A phenylalanine on a loop just beyond a helix is the most distinctive residue of this site, and the starting antibody surrounded it with several heavy-chain side chains. The target was a bacterial pleckstrin homology domain-containing protein from Brevibacillus, possibly one domain of it.

Target: MDVSRTIQFGPSECTLALSGWRAVIAFENRITMPYRFIKHVQVDSFTPEPGTLRMPGTEIPFSSTYAGRFLYGNDWYFLSFERTNHLLLLDLEGHAKYRKIVVQVENPTEIAVTLQQHLLAQHE

Starting antibody Fv: VH: EVQLQQSGTVLARPGASVKMSCEASGYSYTISLTHWLKKRPGQGLEWIGTINPKTGFTSYNQRFKGKAKLTAVTSTSTAYMELSSLTNEDSAVYYCTRFDFDPRTEYENFYWGQGTTLTVSS VL: DIQMTQTTSSLSASLGDRVTISCRASQDIGKWLTWYQQKPDGTVKLLIYYTDRLESGVPSRFSGSGSGTDYSLTISNLEQEDVANYFCQQLFYLPLTFGGGTKLEIK

Here is the predicted structure of the unmutated complex.
Amino acid sequence: MDVSRTIQFGPSECTLALSGWRAVIAFENRITMPYRFIKHVQVDSFTPEPGTLRMPGTEIPFSSTYAGRFLYGNDWYFLSFERTNHLLLLDLEGHAKYRKIVVQVENPTEIAVTLQQHLLAQHE
Amino acid sequence: EVQLQQSGTVLARPGASVKMSCEASGYSYTISLTHWLKKRPGQGLEWIGTINPKTGFTSYNQRFKGKAKLTAVTSTSTAYMELSSLTNEDSAVYYCTRFDFDPRTEYENFYWGQGTTLTVSS
Amino acid sequence: DIQMTQTTSSLSASLGDRVTISCRASQDIGKWLTWYQQKPDGTVKLLIYYTDRLESGVPSRFSGSGSGTDYSLTISNLEQEDVANYFCQQLFYLPLTFGGGTKLEIK
């Protein structure tokens, strides 16, 4: 089980926690996301088009590895993955740092379902 | 094999600024990060900050924000650290290290410079 | 911040001995632990990363072990060239933190 990336669920927010080299190369230990800022949750592929993502995040040549904060158009994305499929995608609105989170986690479908349950509880 | 060569000993007065360098030589296939560390007598090593030399992105230890500024020049494979508003507390040996890694194999290496001694005195 | 503690600051041993140097973290660091050797001339090299992975070119008499908060470096068949300061570092998350070191001397 890879625990280098985990989603921790609190009552009003969830947290993406990074550890090991994934935290170091992304320059980020934790990203806290209040549920009220999470607008969409999906499990899908994400393949950055060449030249569409801009620094300062880490991109590894000849691999599908992306780590850290990237400027895409006028929006800041946080990326943390080593493959482009089965990724957890979170669209955020109102978050202080990021418009979108794209992260490789264990059991992304299970996490997405759990997130949706929390989001529904927030909107009632 | 990577070797890191740091600039020489610096003597400085309080209030001044100093810029020290860390030049890498040798061949590397991987993405690398440059860390800067402080070592004072009788104290352990402190992490000052990290720079990605390809992108220029930096992360600083909160204790060194405003004190240290990290930059890098990719064409010369040289990282720099500037320390400002020097005090006696800044007297230390400063190391650069290079963390190289391959995420597919999880291979890691850490290379160390020889250290730069800074002495701040009136 | 994660505190890294090496309770033994110095250690004397004889040639051929087996020595063990301990490192304790203030929280679980998931085996993200690195060991360094600093020779008397000040040069530092990586010995072991990720608790027990031996770096290329490091003699097999060096080994690492541990999990959670407790980690060890073992040197078997001690040689004169092993006179050095040995310190650990966690790579679990930022800020990076280091043990205080253990100086190894030969009697």

Binder residues carry H: or L: for the heavy or light chain, target residues have no prefix, and numbering is sequential along each chain. That phenylalanine is Phe27, and the helix before it presents Trp21, Val24 and Ile25. Every effect described here rests on an interface score from structure prediction, so structures and outcomes alike were computed, not measured.

The first variant was H:Phe101→Asp, at a CDR-H3 position with no steady target contact. By the score it was far inferior to the start, and the model could not place it confidently. No lost contact explains this, though a charge may have been costly beside a hydrophobic surface.

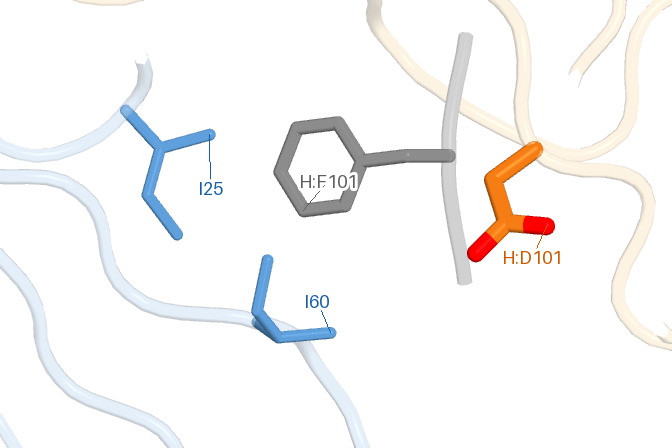
H:Phe101→Asp overlaid on the earlier pose near Ile25 and Ile60, with the old side chain gray, the new one orange and target residues blue. Here and below, any dashes link polar atoms that lie close in one sampled model; only those that persist from model to model count as bonds in the text.

H:Thr50→Trp changed a CDR-H2 residue that lay against Phe27. This was also far inferior and gave no reliable pose. An indole probably needed more room than the threonine had occupied.

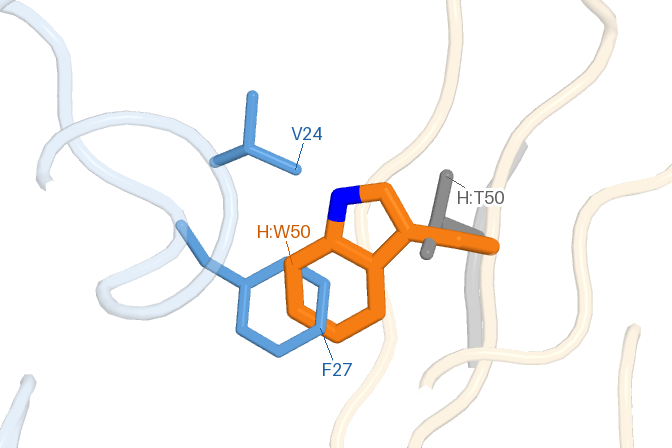
H:Thr50→Trp overlaid on the earlier pose, with Val24 and Phe27.

H:Thr50→Asn + L:Phe92→Ile altered that same Phe27 contact along with a CDR-L3 residue that touched Ser19 and made a backbone-to-backbone hydrogen bond with Gly20. The pair scored as far inferior. Its pose was uncertain, and neither substitution could be blamed individually.

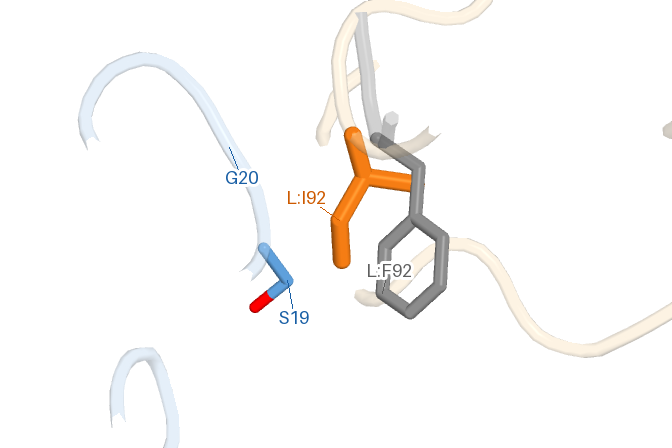
L:Phe92→Ile overlaid on the earlier pose, with Ser19 and Gly20.

H:Phe57→Leu replaced a CDR-H2 ring resting on Phe27 and Pro56. The score was essentially unchanged, and the start remained the running best. Leucine reached both residues, suggesting that aromaticity was dispensable here.

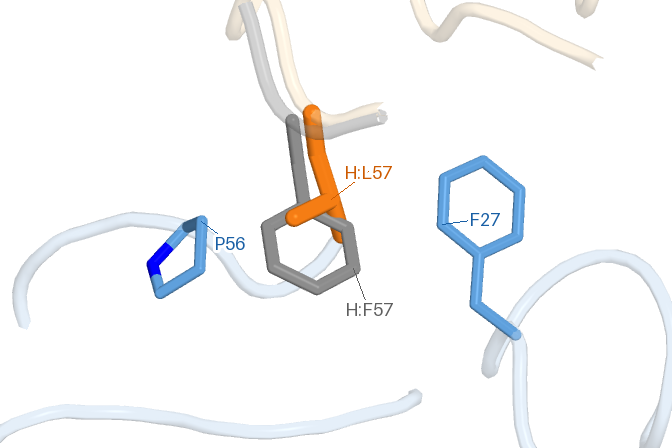
H:Phe57→Leu beside Phe27 and Pro56.

L:Leu94→Arg came at a CDR-L3 residue whose backbone hydrogen-bonded to Asn29. The variant proved far inferior, with no dependable pose. Arginine can offer the same backbone bond, so its length or charge was the likelier problem.

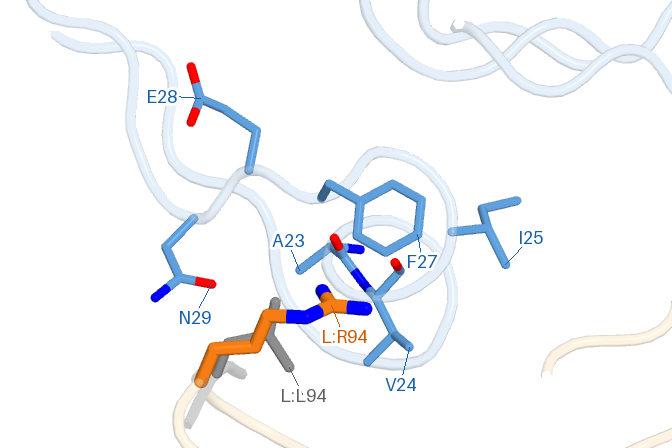
L:Leu94→Arg overlaid on the earlier pose, with Val24, Phe27 and Asn29.

H:Ser59→Pro involved another of the residues around Phe27, and it was inferior by the score. Proline still touched the ring, and the light chain gained contacts with Gly20 and Phe27. However, H:Leu33 lost Val24 and Ile25, and H:Asn52 lost Phe27. Proline's backbone constraint may have disturbed the neighbouring packing.

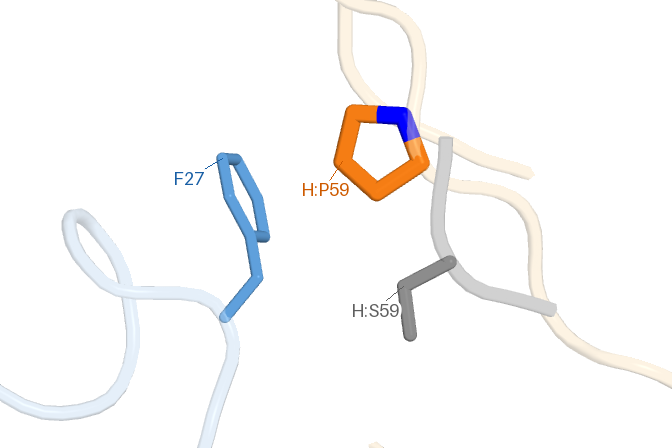
H:Ser59→Pro beside Phe27.

H:Ile31→Phe enlarged a CDR-H1 side chain that sat on the strand residues Thr58 and Ile60. It was superior by the score and became the running best. The ring kept both contacts and added Ile25, although H:Thr55 no longer packed against Pro56. Bridging the nonpolar surfaces of strand and helix probably accounted for the gain.

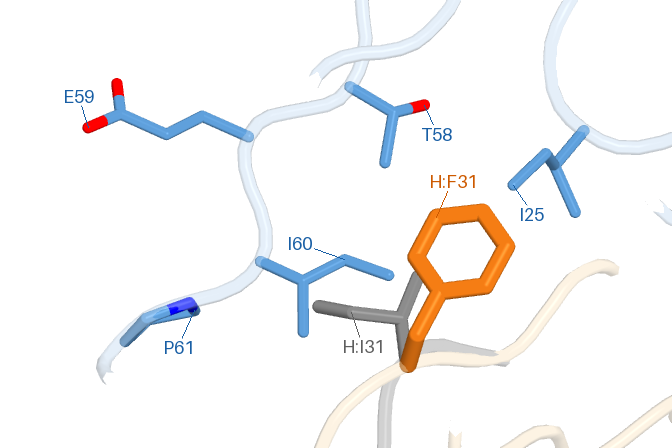
H:Ile31→Phe with Ile25, Thr58 and Ile60.

H:Thr50→Trp was then repeated on this new background, where the threonine still met Phe27. Once again the variant was far inferior and could not be docked with confidence, which reinforced the impression of a cramped position.

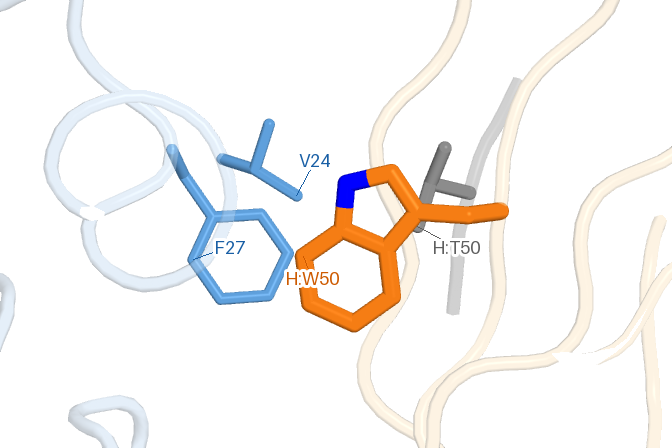
H:Thr50→Trp with Val24 and Phe27.

Next came H:Phe101→Ile + L:Leu91→Phe. In the running best, H:Phe101 touched Trp21, while L:Leu91 in CDR-L3 touched Val24 and shared a backbone hydrogen bond with Gly20. The score rated the pair superior, and both were carried forward. Isoleucine stayed on Trp21, and the new phenylalanine lay against Gly20, Trp21 and Val24 without that bond. H:Pro103 also reached Trp21, H:Glu106 hydrogen-bonded to it, and L:Trp32 gained a hydrogen bond to Ser19. Fuller enclosure of Trp21 was a plausible cause, but neither substitution was tested alone.

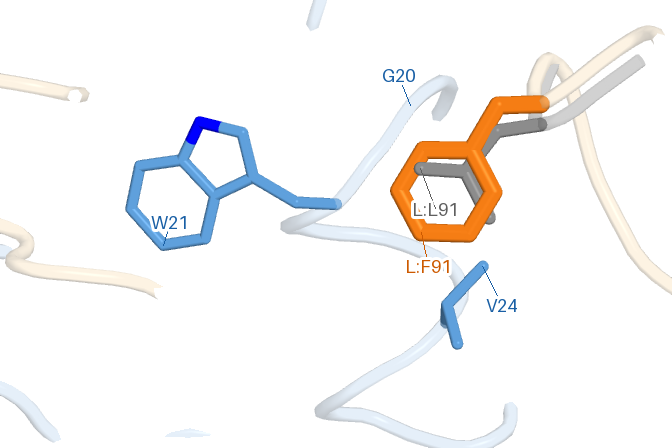
L:Leu91→Phe with Gly20, Trp21 and Val24.

L:Trp32→Ser removed the CDR-L1 indole that covered Ser19, Gly20 and Trp21 and hydrogen-bonded to Ser19. The result was inferior to the running best. Serine only grazed Gly20, and L:Phe91 lost its contact there. New contacts with Met55 and Phe27 elsewhere apparently could not replace a broad ring lying over the start of the helix.

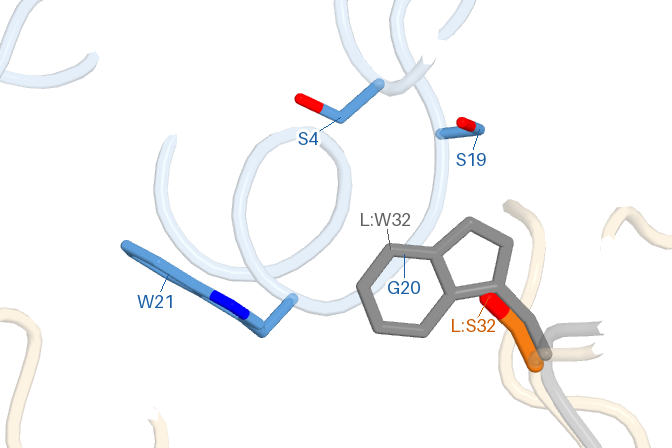
L:Trp32→Ser with Ser19, Gly20 and Trp21.

In H:Ile101→Trp + L:Tyr93→Leu, the outgoing residues touched Trp21 and Asn29, respectively. This variant came out far inferior. The tryptophan spread over Trp21, Ile25, Ile60 and Thr65, and the leucine touched Ser19 and Asn29. Meanwhile H:Pro103 lost Trp21 and Thr65, and H:Glu106 lost its hydrogen bond to Trp21. The indole may have displaced its CDR-H3 neighbours, although the light-chain substitution could also have contributed.

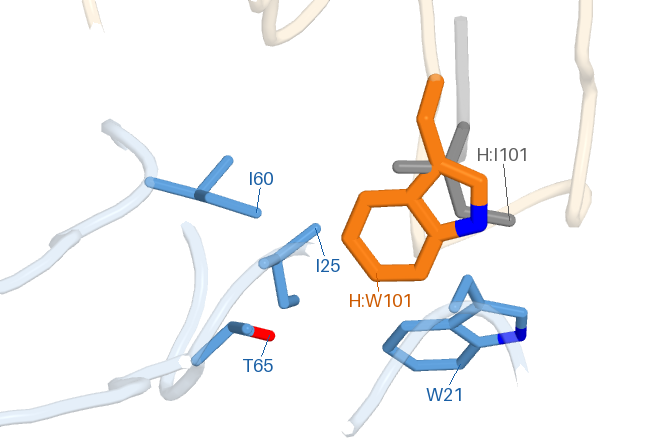
H:Ile101→Trp with Trp21, Ile25, Ile60 and Thr65.

H:Leu33→Tyr changed a CDR-H1 residue nestled against Val24, Ile25 and Phe27. By the score it was far inferior. Tyrosine made hydrogen bonds to Thr58 and the Ile25 backbone and kept packing on Ile25 and Phe27, but it gave up Val24, and the bond between H:Glu106 and Trp21 disappeared. The new polar contacts seemed a poor trade for leucine's compact fit.

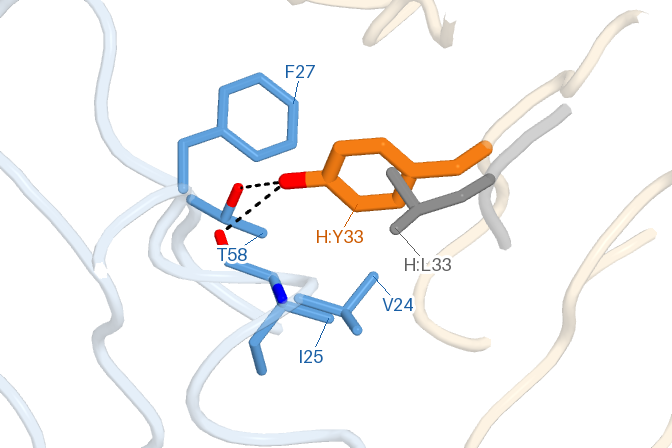
H:Leu33→Tyr with Val24, Ile25, Phe27 and Thr58.

H:Glu106→Phe replaced a CDR-H3 residue that packed against Trp21, hydrogen-bonded to it and formed a salt bridge with Arg22. It scored as inferior. The ring touched Trp21 and Glu82 but could make neither polar interaction. H:Glu108 picked up Trp21, while H:Pro103 lost Trp21 and Thr65 and L:Phe91 lost Gly20. A carboxylate seemed better suited to this spot than extra hydrophobic area.

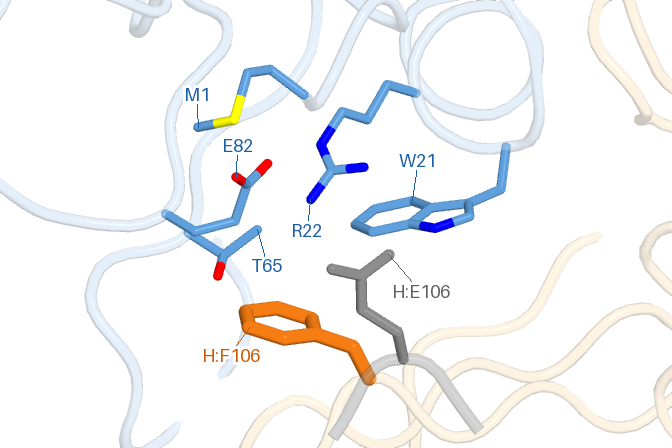
H:Glu106→Phe with Trp21, Arg22 and Glu82.

L:Phe92→Tyr added a hydroxyl to the residue that touched Ser19 and bonded through its backbone to Gly20. The score was about level, so the substitution was not kept. Both interactions persisted, and the hydroxyl apparently added nothing.

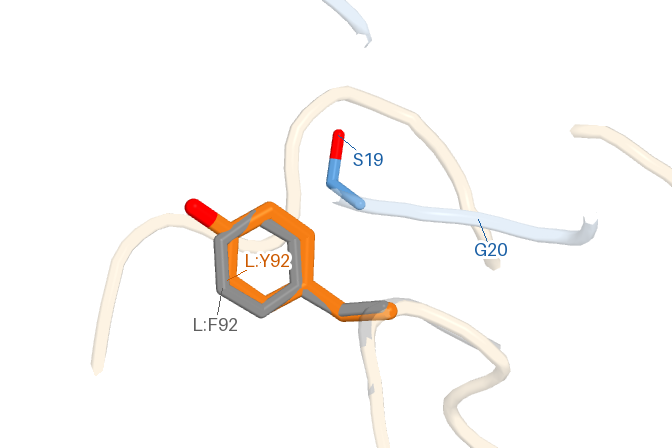
L:Phe92→Tyr with Ser19 and Gly20.

H:Glu106→Pro + L:Trp32→Phe altered both the glutamate engaging Trp21 and Arg22 and the indole spanning Ser19 to Trp21. Together they were far inferior. The pose shifted, proline made no steady contact, phenylalanine reached only Gly20, and H:Pro103 lost Thr65. Losing two partners of Trp21 at once probably mattered, though their shares could not be separated.

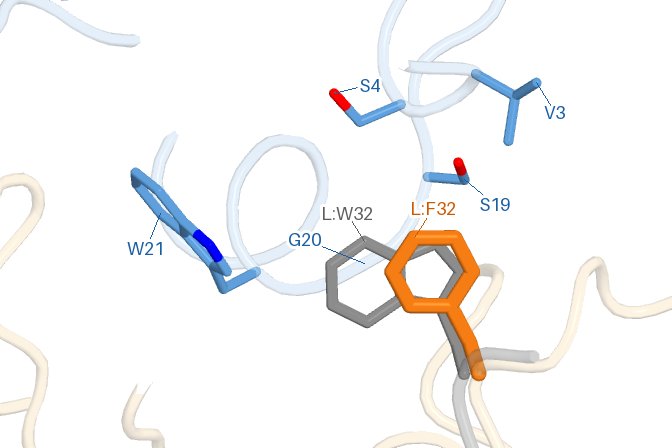
L:Trp32→Phe with Ser19, Gly20 and Trp21.

H:Phe57→Glu put an acid in place of the ring on Phe27 and Pro56. It was superior by the score and took over as the running best. Glutamate kept both contacts and formed a salt bridge with Arg69, while L:Phe91 lost its Gly20 contact. Since leucine had preserved the same packing without a gain, the charge pair was the likely benefit.

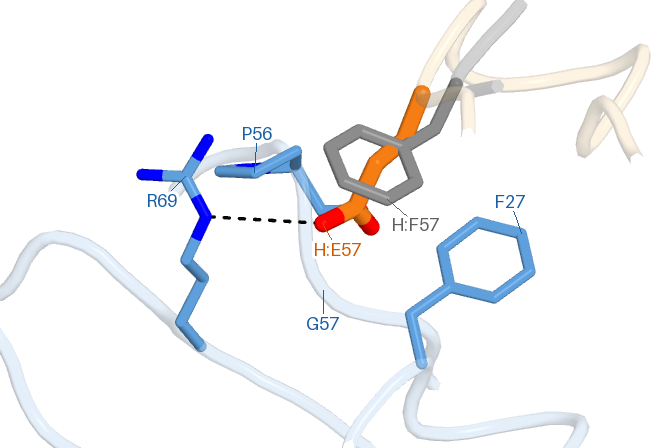
H:Phe57→Glu with Phe27, Pro56 and Arg69.

That variant was the best overall, carrying H:Ile31→Phe + H:Phe57→Glu + H:Phe101→Ile + L:Leu91→Phe. It was far superior to the start by the score, and its interface was predicted with confidence.

Final design: VH: EVQLQQSGTVLARPGASVKMSCEASGYSYTFSLTHWLKKRPGQGLEWIGTINPKTGETSYNQRFKGKAKLTAVTSTSTAYMELSSLTNEDSAVYYCTRFDIDPRTEYENFYWGQGTTLTVSS VL: DIQMTQTTSSLSASLGDRVTISCRASQDIGKWLTWYQQKPDGTVKLLIYYTDRLESGVPSRFSGSGSGTDYSLTISNLEQEDVANYFCQQFFYLPLTFGGGTKLEIK

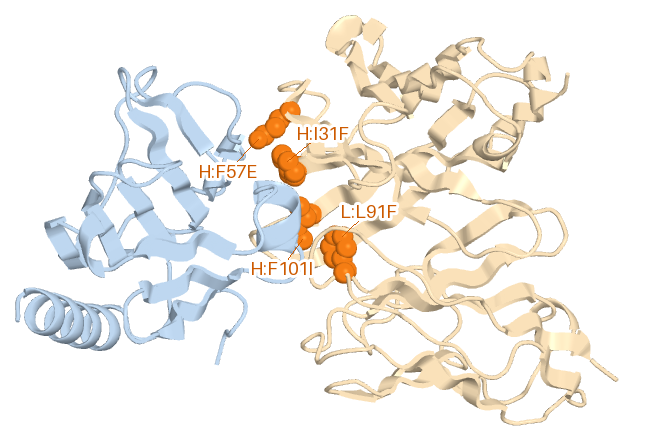
The final complex, with the target pale blue, the binder pale orange and side chains that differ from the start as orange spheres.

The predictions favored a binder that enclosed both Trp21 and Phe27. Around Trp21, that meant a broad indole at L:32, the pairing of L:Phe91 with the moderately sized H:Ile101, and H:Pro103 left in place. Around Phe27, it meant a small threonine at H:50, serine at H:59 and a compact leucine at H:33 that also covered Val24 and Ile25. An aromatic ring at H:31 suited the patch formed by Ile25, Thr58 and Ile60. Glutamates were favored at H:57 and H:106, facing Arg69 and Arg22, while L:92 accepted either phenylalanine or tyrosine with its backbone bonded to Gly20.

The predictions argued against bulky rings at H:33 and H:50, proline at H:59, aspartate at H:101, arginine at L:94, shrinking L:Trp32 and removing the acid at H:106. Tryptophan at H:101 was also suspect, though tested only in a pair. Added contacts were generally favored only when they left the existing fit around Trp21 and the helix intact.